# Designing a minibinder for ribosomal protein bS20

How do you bind a surface that is both greasy and positively charged? This site on bS20, a protein of the bacterial small ribosomal subunit, sets valines, leucines and a methionine among lysines and arginines. A binder must cover hydrocarbon without stranding the neighbouring charges away from water.

Every structure and every effect on binding here is a computer prediction, and none has been measured.

Target sequence: MANTSQARKRARQAGVRRVRNAGQRSMMRTYVKKIVKAIVSGDKSQAAAAYKEAVPILDRLARKGLVHPNKAARHKSRLNAQIRAMS

Starting minibinder, 85 residues: PSPDEVLIAFALRNFDPERARRIVRKARRLLRRVEAGEANPEELVDEIISILDAADDYPDDDVEIEFANLLFDFHAYLKEIMANQ

Predicted structure:
């Protein structure tokens, strides 16, 4: 029964993808929180560093379809504008 | 709508009721204290971070990013109120 073996493989692979995607979202949350905390605290250097680390994560999520590319670009632009507005 | 009203409406729409209520309570309390002249800049930072932490588990990544942006708008609004006191 080839479909039964393929069904088990698909279920296993879906579980692996679900765990990996959750890890990437959790990592993004950690980086976004770092950016927010740095901006709120007024530490522009730390905010810029945290933003630089977060950009590839946002881009990866957009490539994987976890965030729409237009929304990812808008979010990057808004975070960057907040950092640039810091004294 | 004012930045606090935008943040509150977003939280009620996008989070489970218990979490949304906690975020709303924190935001309203902080605004009330700022309007009364009872908050200082260090407390403002701490409370904004506390609101961010209360939103710990997001339904999706778009909600997380948008909530952060609305929280920036709320923080800026509170600073403006304090500056006019």
């Amino acid at each position: 029964m080839a479909n039964t073996s393929q069904a088990r493989k698909r279920a296993r692979q879906a579980g692996v993808r679900r765990v990996r995607n959750a890890g990437q979202r959790s990592m993004m949350r950690t980086y976004v929180k770092k950016i927010v905390k740095a901006i709120v605290s007024g530490d522009k250097s730390q905010a810029a560093a945290a933003y630089k680390e977060a950009v590839p994560i946002l881009d990866r999520l957009a490539r994987k379809g976890l965030v729409h590319p237009n929304k990812a670009a808008r979010h990057k632009s808004r975070l960057n504008a907040q950092i640039r507005a810091m004294s | 709508p004012s930045p606090d009203e935008v943040l509150i409406a977003f939280a009620l729409r996008n989070f489970d009721p218990e979490r949304a209520r906690r975020i709303v309570r924190k935001a309203r309390r902080l605004l009330r204290r700022v309007e009364a002249g009872e908050a200082n800049p260090e407390e403002l930072v701490d409370e904004i971070i506390s609101i961010l932490d209360a939103a710990d588990d997001y339904p999706d990544d778009d909600v997380e990013i948008e909530f952060a942006n609305l929280l920036f708008d709320f923080h800026a609004y509170l600073k403006e109120i304090m500056a006019n006191q």

The binder presents helices 3 and 4 and the loop between them. Each round changes the best design so far and is compared with it.

## Round 1

Q: How does E66Y change affinity for the target?

A: It is predicted to lower it, so we keep the starting design. E66, on binder helix 4, only grazes target R78. Its negative charge may still help near that arginine, but the variant cannot be placed reliably enough to tell.

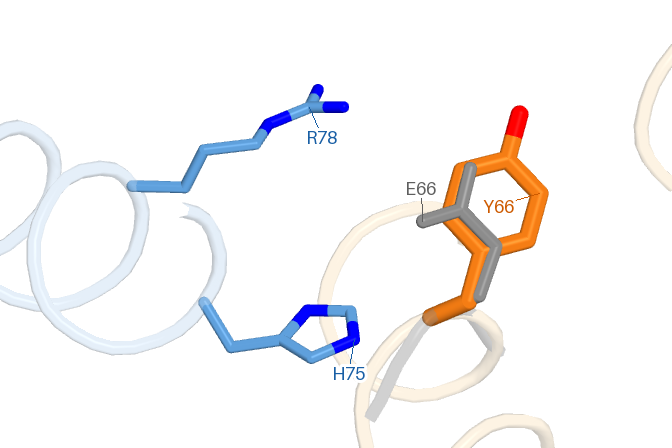
E66Y is overlaid on the earlier pose near target H75 and R78, with the old side chain gray, the new one orange and target residues blue. In every panel, a dashed line is a polar contact in that particular model; the description keeps to bonds found in a majority of the models.

## Round 2

Q: Should D62W be considered a gain-of-binding variant?

A: No, it is predicted to lose binding, and we leave it behind. Binder D62, on helix 4, forms a salt bridge with target K71. The variant's position is uncertain, but a bulky, neutral tryptophan cannot supply that charge pairing.

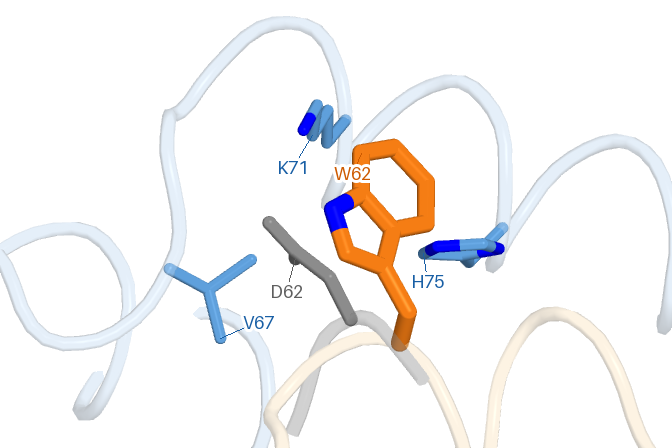
D62W is overlaid on the earlier pose beside target V67, K71 and H75.

## Round 3

Q: So if I introduce Y58R+D61F+I65H, does binding go down?

A: No, predicted binding holds about steady, and the starting design stays. Originally, loop residue Y58 rests on target R29, while on helix 4, D61 meets target R25 and V67, and I65 meets target M28 and H75. With no dependable arrangement for the variant, the tie goes unexplained.

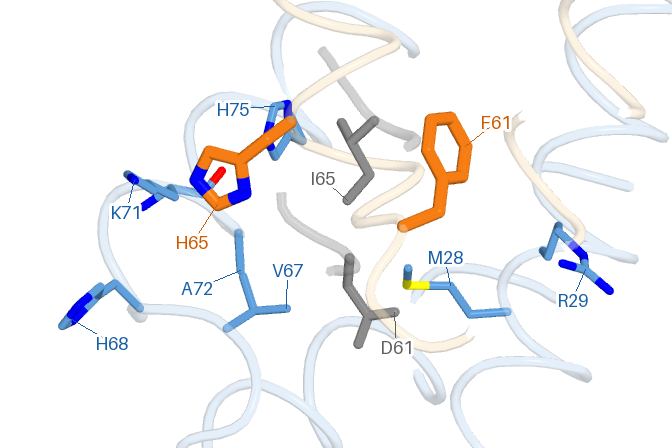
I65H and D61F are overlaid on the earlier pose near target M28, R29, V67 and H75.

## Round 4

Q: Can I order L52Q+F72W without worrying about losing binding?

A: No, binding is expected to drop, so neither change stays. L52, on binder helix 3, lies against target K33 and V36; F72, on helix 4, meets target V36, I39, L79 and Q82. Glutamine may be too polar or tryptophan too large, but the modelled complex is too uncertain to say.

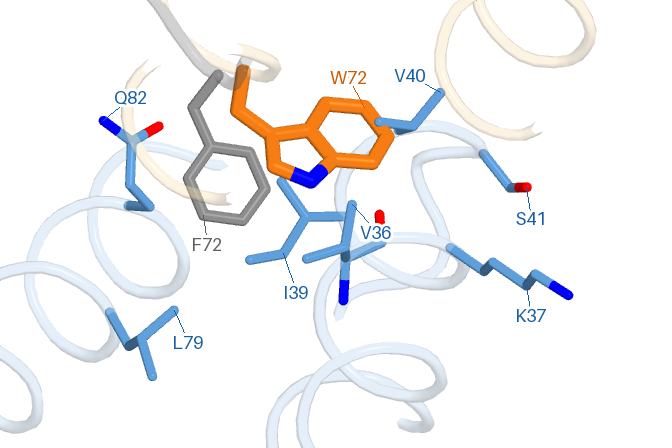
F72W is overlaid on the earlier pose among target V36, I39, L79 and Q82.

## Round 5

Q: Any binding penalty from D61L+N69P+N84S?

A: Yes, a predicted penalty, and the set is dropped. Along binder helix 4, D61 contacts target R25 and V67, N69 leans on target R78, and N84 has no lasting partner. The new contacts cannot be trusted. Proline may disrupt the helix, though this round isolates no single change.

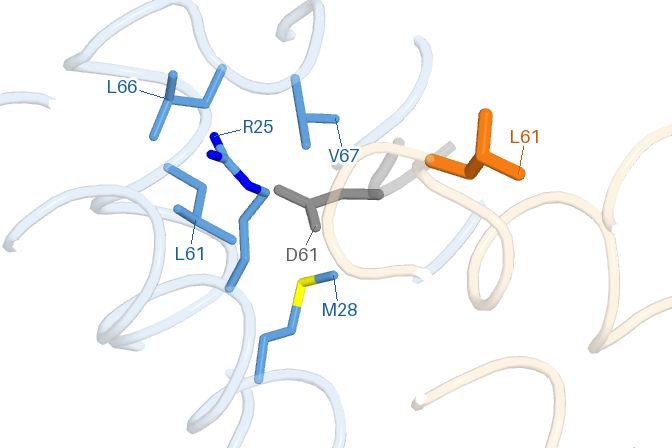
D61L is overlaid on the earlier pose beside target R25, M28 and V67.

## Round 6

Q: How does F72L change affinity for the target?

A: It raises predicted affinity greatly, giving a new best design so far. Leucine keeps phenylalanine's contacts with target V36, I39 and Q82 but gives up target L79. Elsewhere, binder D62 gains target V67, and binder I48 loses target V40. Perhaps a smaller hydrophobic side chain lets helix 4 settle more comfortably, although the contacts alone hardly explain so large a gain.

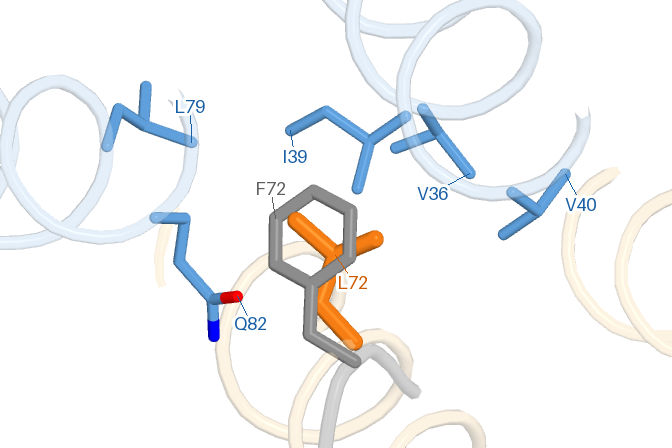
F72L is shown with target V36, I39, L79 and Q82.

## Round 7

Q: Should I49M+Y58F+D61L be considered a gain-of-binding variant?

A: Yes, the computed gain is large, and all three changes carry forward. On helix 3, I49 touches target K37, while methionine also reaches target K33 and V36. Y58 by now lacks a stable partner, whereas F58 hydrogen-bonds through its backbone to target R29. Binder L61 gives up aspartate's salt bridge to target R25, still lies against target R25 and V67, and adds target M28 and R29.

Binder D56, D62 and I65 also gain contacts with target K33, H75 and M28, respectively, while binder N69 loses a hydrogen bond to target H75. Broader hydrophobic coverage, including the hydrocarbon stems of lysine and arginine, plausibly helps, but the credit belongs to the set.

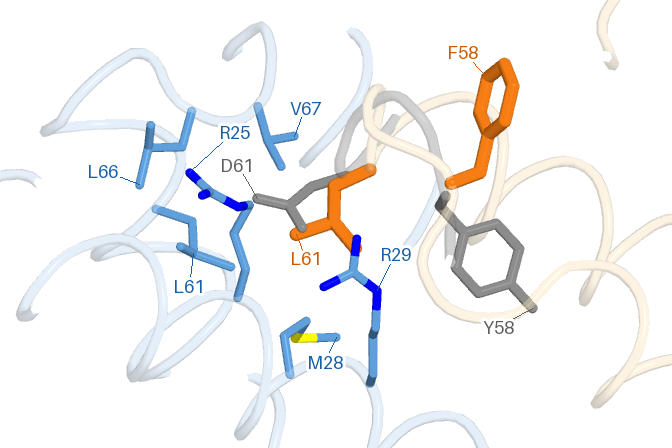
D61L and Y58F are shown with target R25, M28, R29 and V67.

## Round 8

Q: So if I introduce V45E+L52M+D73A, does binding go down?

A: No, modelled binding holds roughly steady, and the set is not adopted. On helix 3, E45 keeps valine's contact with target V40, adds target S41 and pairs with target K37, but M52 only brushes the surface that leucine covers. On helix 4, A73 forfeits a salt bridge to target R78 and a hydrogen bond to target Q82. Gains and losses may cancel.

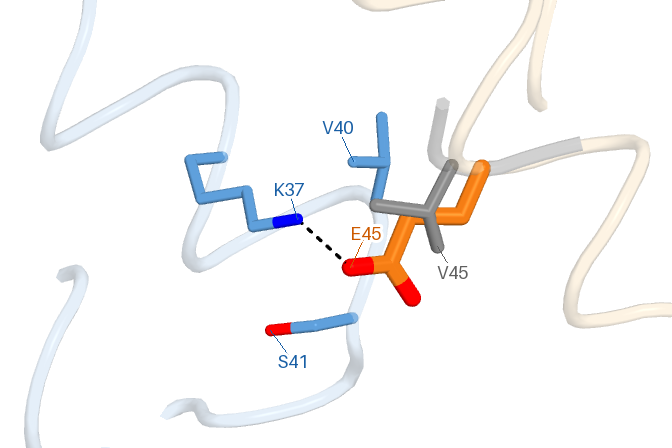
V45E is shown with target K37, V40 and S41.

## Round 9

Q: Can I order A27V without worrying about losing binding?

A: Yes, binding is expected to hold steady, though without a gain we keep A27. This position lies on binder helix 2, and neither side chain makes lasting contact with the target.

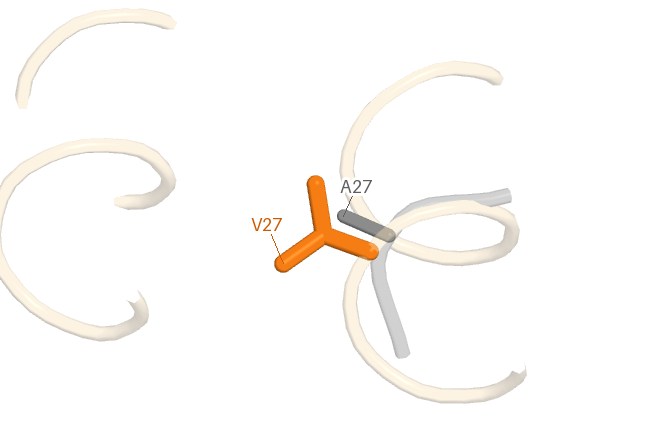
A27V is shown with no target residue close enough to draw.

## Round 10

Q: Any binding penalty from E66D+N69T?

A: None is predicted, and no bonus either, so neither stays. On helix 4, the shorter D66 keeps the salt bridge to target R78 but loses the one to target R74. T69 rests on target R78 and L79 as asparagine does, and binder D73 loses its pairing with target R78. This charge network seems to have some slack.

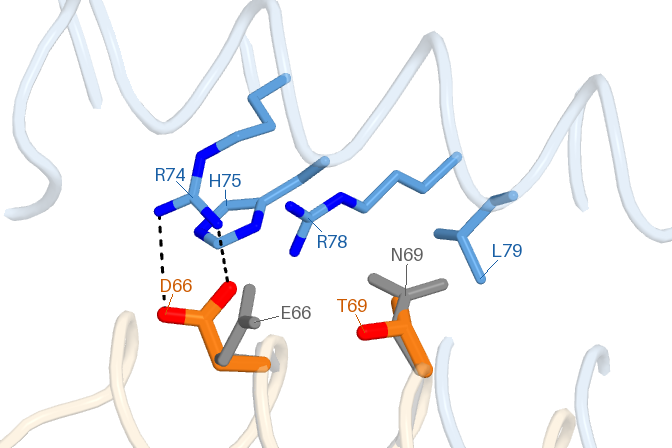
N69T and E66D are shown with target R74, R78 and L79.

## Round 11

Q: How does N69M+L72K change affinity for the target?

A: It lowers predicted affinity sharply, and we discard the pair. M69 retains target R78 and L79 and adds target Q82. K72 keeps target I39 and hydrogen-bonds to target Q82, but loses target V36. Binder I65 also leaves target M28, while binder H75 gains a hydrogen bond to the backbone of target V40. A charge beside a hydrophobic patch is the likely cost, though lysine is not tested alone.

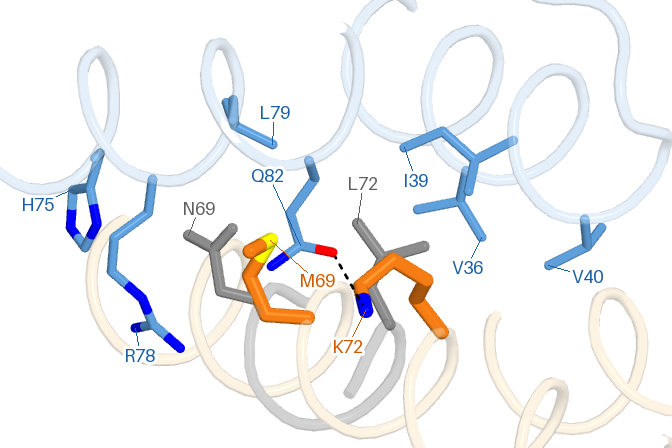
L72K and N69M are shown with target V36, I39, R78 and Q82.

## Round 12

Q: Should M49E+L61Y+H75F be considered a gain-of-binding variant?

A: No, it loses predicted binding and is set aside. E49 keeps target K37 but releases target K33 and V36. Y61 gains target L61 and L66 and hydrogen-bonds to the target backbone at N21 and R25, yet leaves target M28 and R29. Binder F58 loses its backbone hydrogen bond, while binder position 75, on helix 4, rests on target V40 either way. The new contacts apparently fail to repay the lost ones.

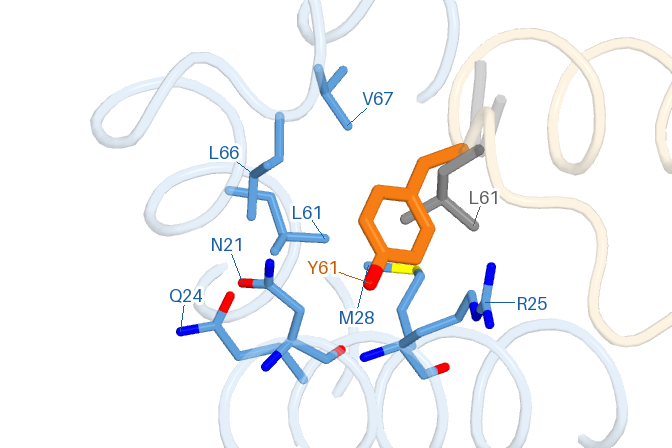
Binder L61Y is shown with target N21, R25, M28, L61 and L66.

## Round 13

Q: So if I introduce L52Y+D56Q+I65S, does binding go down?

A: Yes, computed binding drops steeply, and nothing carries forward. Beforehand, L52 covers target K33 and V36, loop residue D56 pairs with target K33, and I65 lies on target M28 and H75. The variant has no trustworthy placement, so added bulk at 52, lost charge at 56 and lost hydrocarbon at 65 all remain suspects.

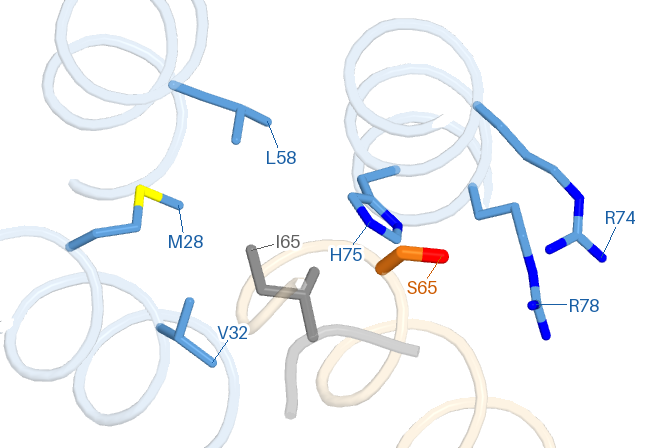
I65S is overlaid on the earlier pose near target M28, V32 and H75.

## Round 14

Q: Can I order D57T+F58E+D62I without worrying about losing binding?

A: No, binding is predicted to drop, so we pass. Binder loop position 57 skims target R29 either way, but E58 loses the backbone hydrogen bond to it. I62 touches target V67, K71 and H75 without aspartate's hydrogen bonds to target H75 and the target H68 backbone. Binder E66 trades its salt bridges with target R74 and R78 for contact with target H75. These polar losses may explain the decline.

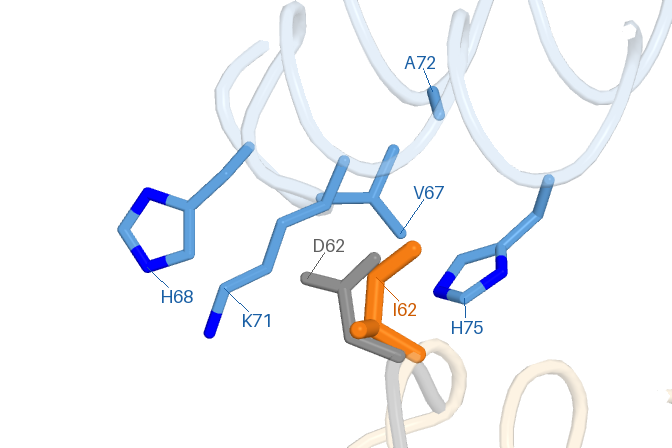
D62I is shown with target V67, H68, K71 and H75.

## Round 15

Q: Any binding penalty from D57T+D73V?

A: None in the prediction, and no bonus, so the best design so far stands. T57 grazes target R29 just as aspartate does. V73 surrenders the salt bridge to target R78 and the hydrogen bond to target Q82, suggesting, as in round 8, that they are dispensable.

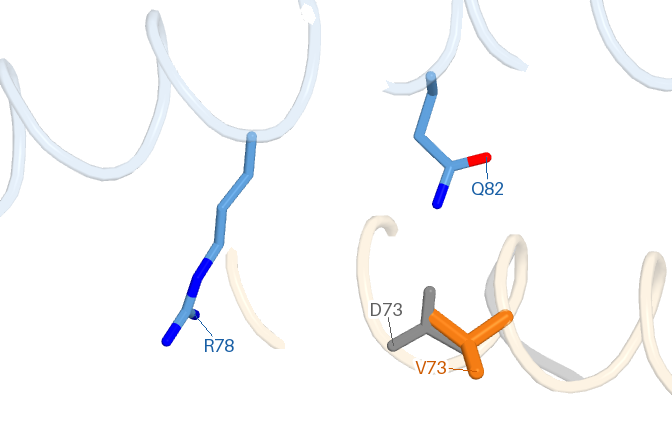
D73V is shown with target R78 and Q82.

## Round 16

Q: How does E64Y+L70Y change affinity for the target?

A: It raises predicted affinity, and both helix 4 changes are kept. Y64 gives up glutamate's salt bridge to target R29 but still lies against that arginine and reaches target V32. Binder I65 shifts from target M28 to V32, and binder E66 loses its pairing with target R78. Binder position 70 only skims target R78 with either side chain, so ring packing at 64 is the likelier cause, though it is not isolated.

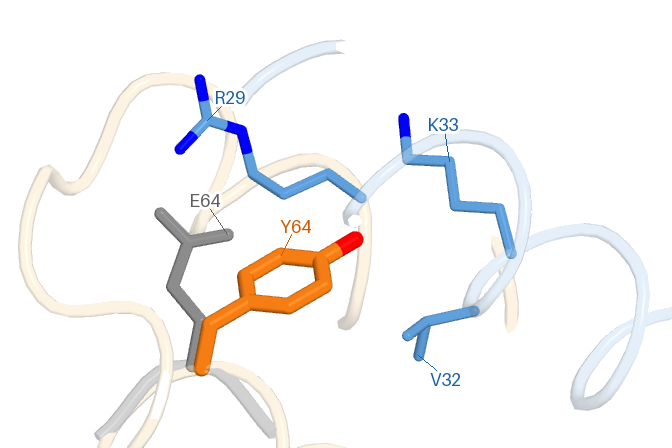
E64Y is shown with target R29, V32 and K33.

## What this target wants from a binder

The best design overall carries I49M+Y58F+D61L+E64Y+L70Y+F72L. It is predicted to bind far better than the start, and its interface is modelled with confidence.

Final sequence: PSPDEVLIAFALRNFDPERARRIVRKARRLLRRVEAGEANPEELVDEIMSILDAADDFPDLDVYIEFANYLLDFHAYLKEIMANQ

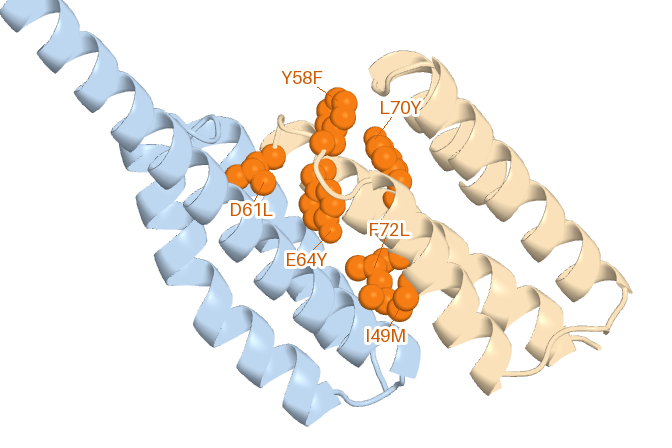
The whole final complex shows the target in pale blue, the binder in pale orange and the side chains that differ from the start as orange spheres.

The predictions favor a hydrophobic face fitted to the target's helices. The clearest case is binder position 72, where leucine outperforms phenylalanine against target V36 and I39. With support only from grouped changes, they also favor binder M49 and L52 over target V36, binder L61 against target M28 and V67, and binder Y64 and I65 over target V32.

Around that face, they favor selected polar contacts: a small hydrogen-bonding aspartate at binder 62 near target H68 and H75, the backbone of binder 58 beside target R29, and an acid at binder 66. Binder D53 and D56 pair with target K33, though their individual worth is untested, while the acid at binder 73 appears optional.

They disfavor large or greasy replacements at binder 62 and tyrosine at 66. Judging from combined changes, they also argue against lysine or tryptophan at binder 72, glutamine or tyrosine at 52, serine at 65 and proline within helix 4.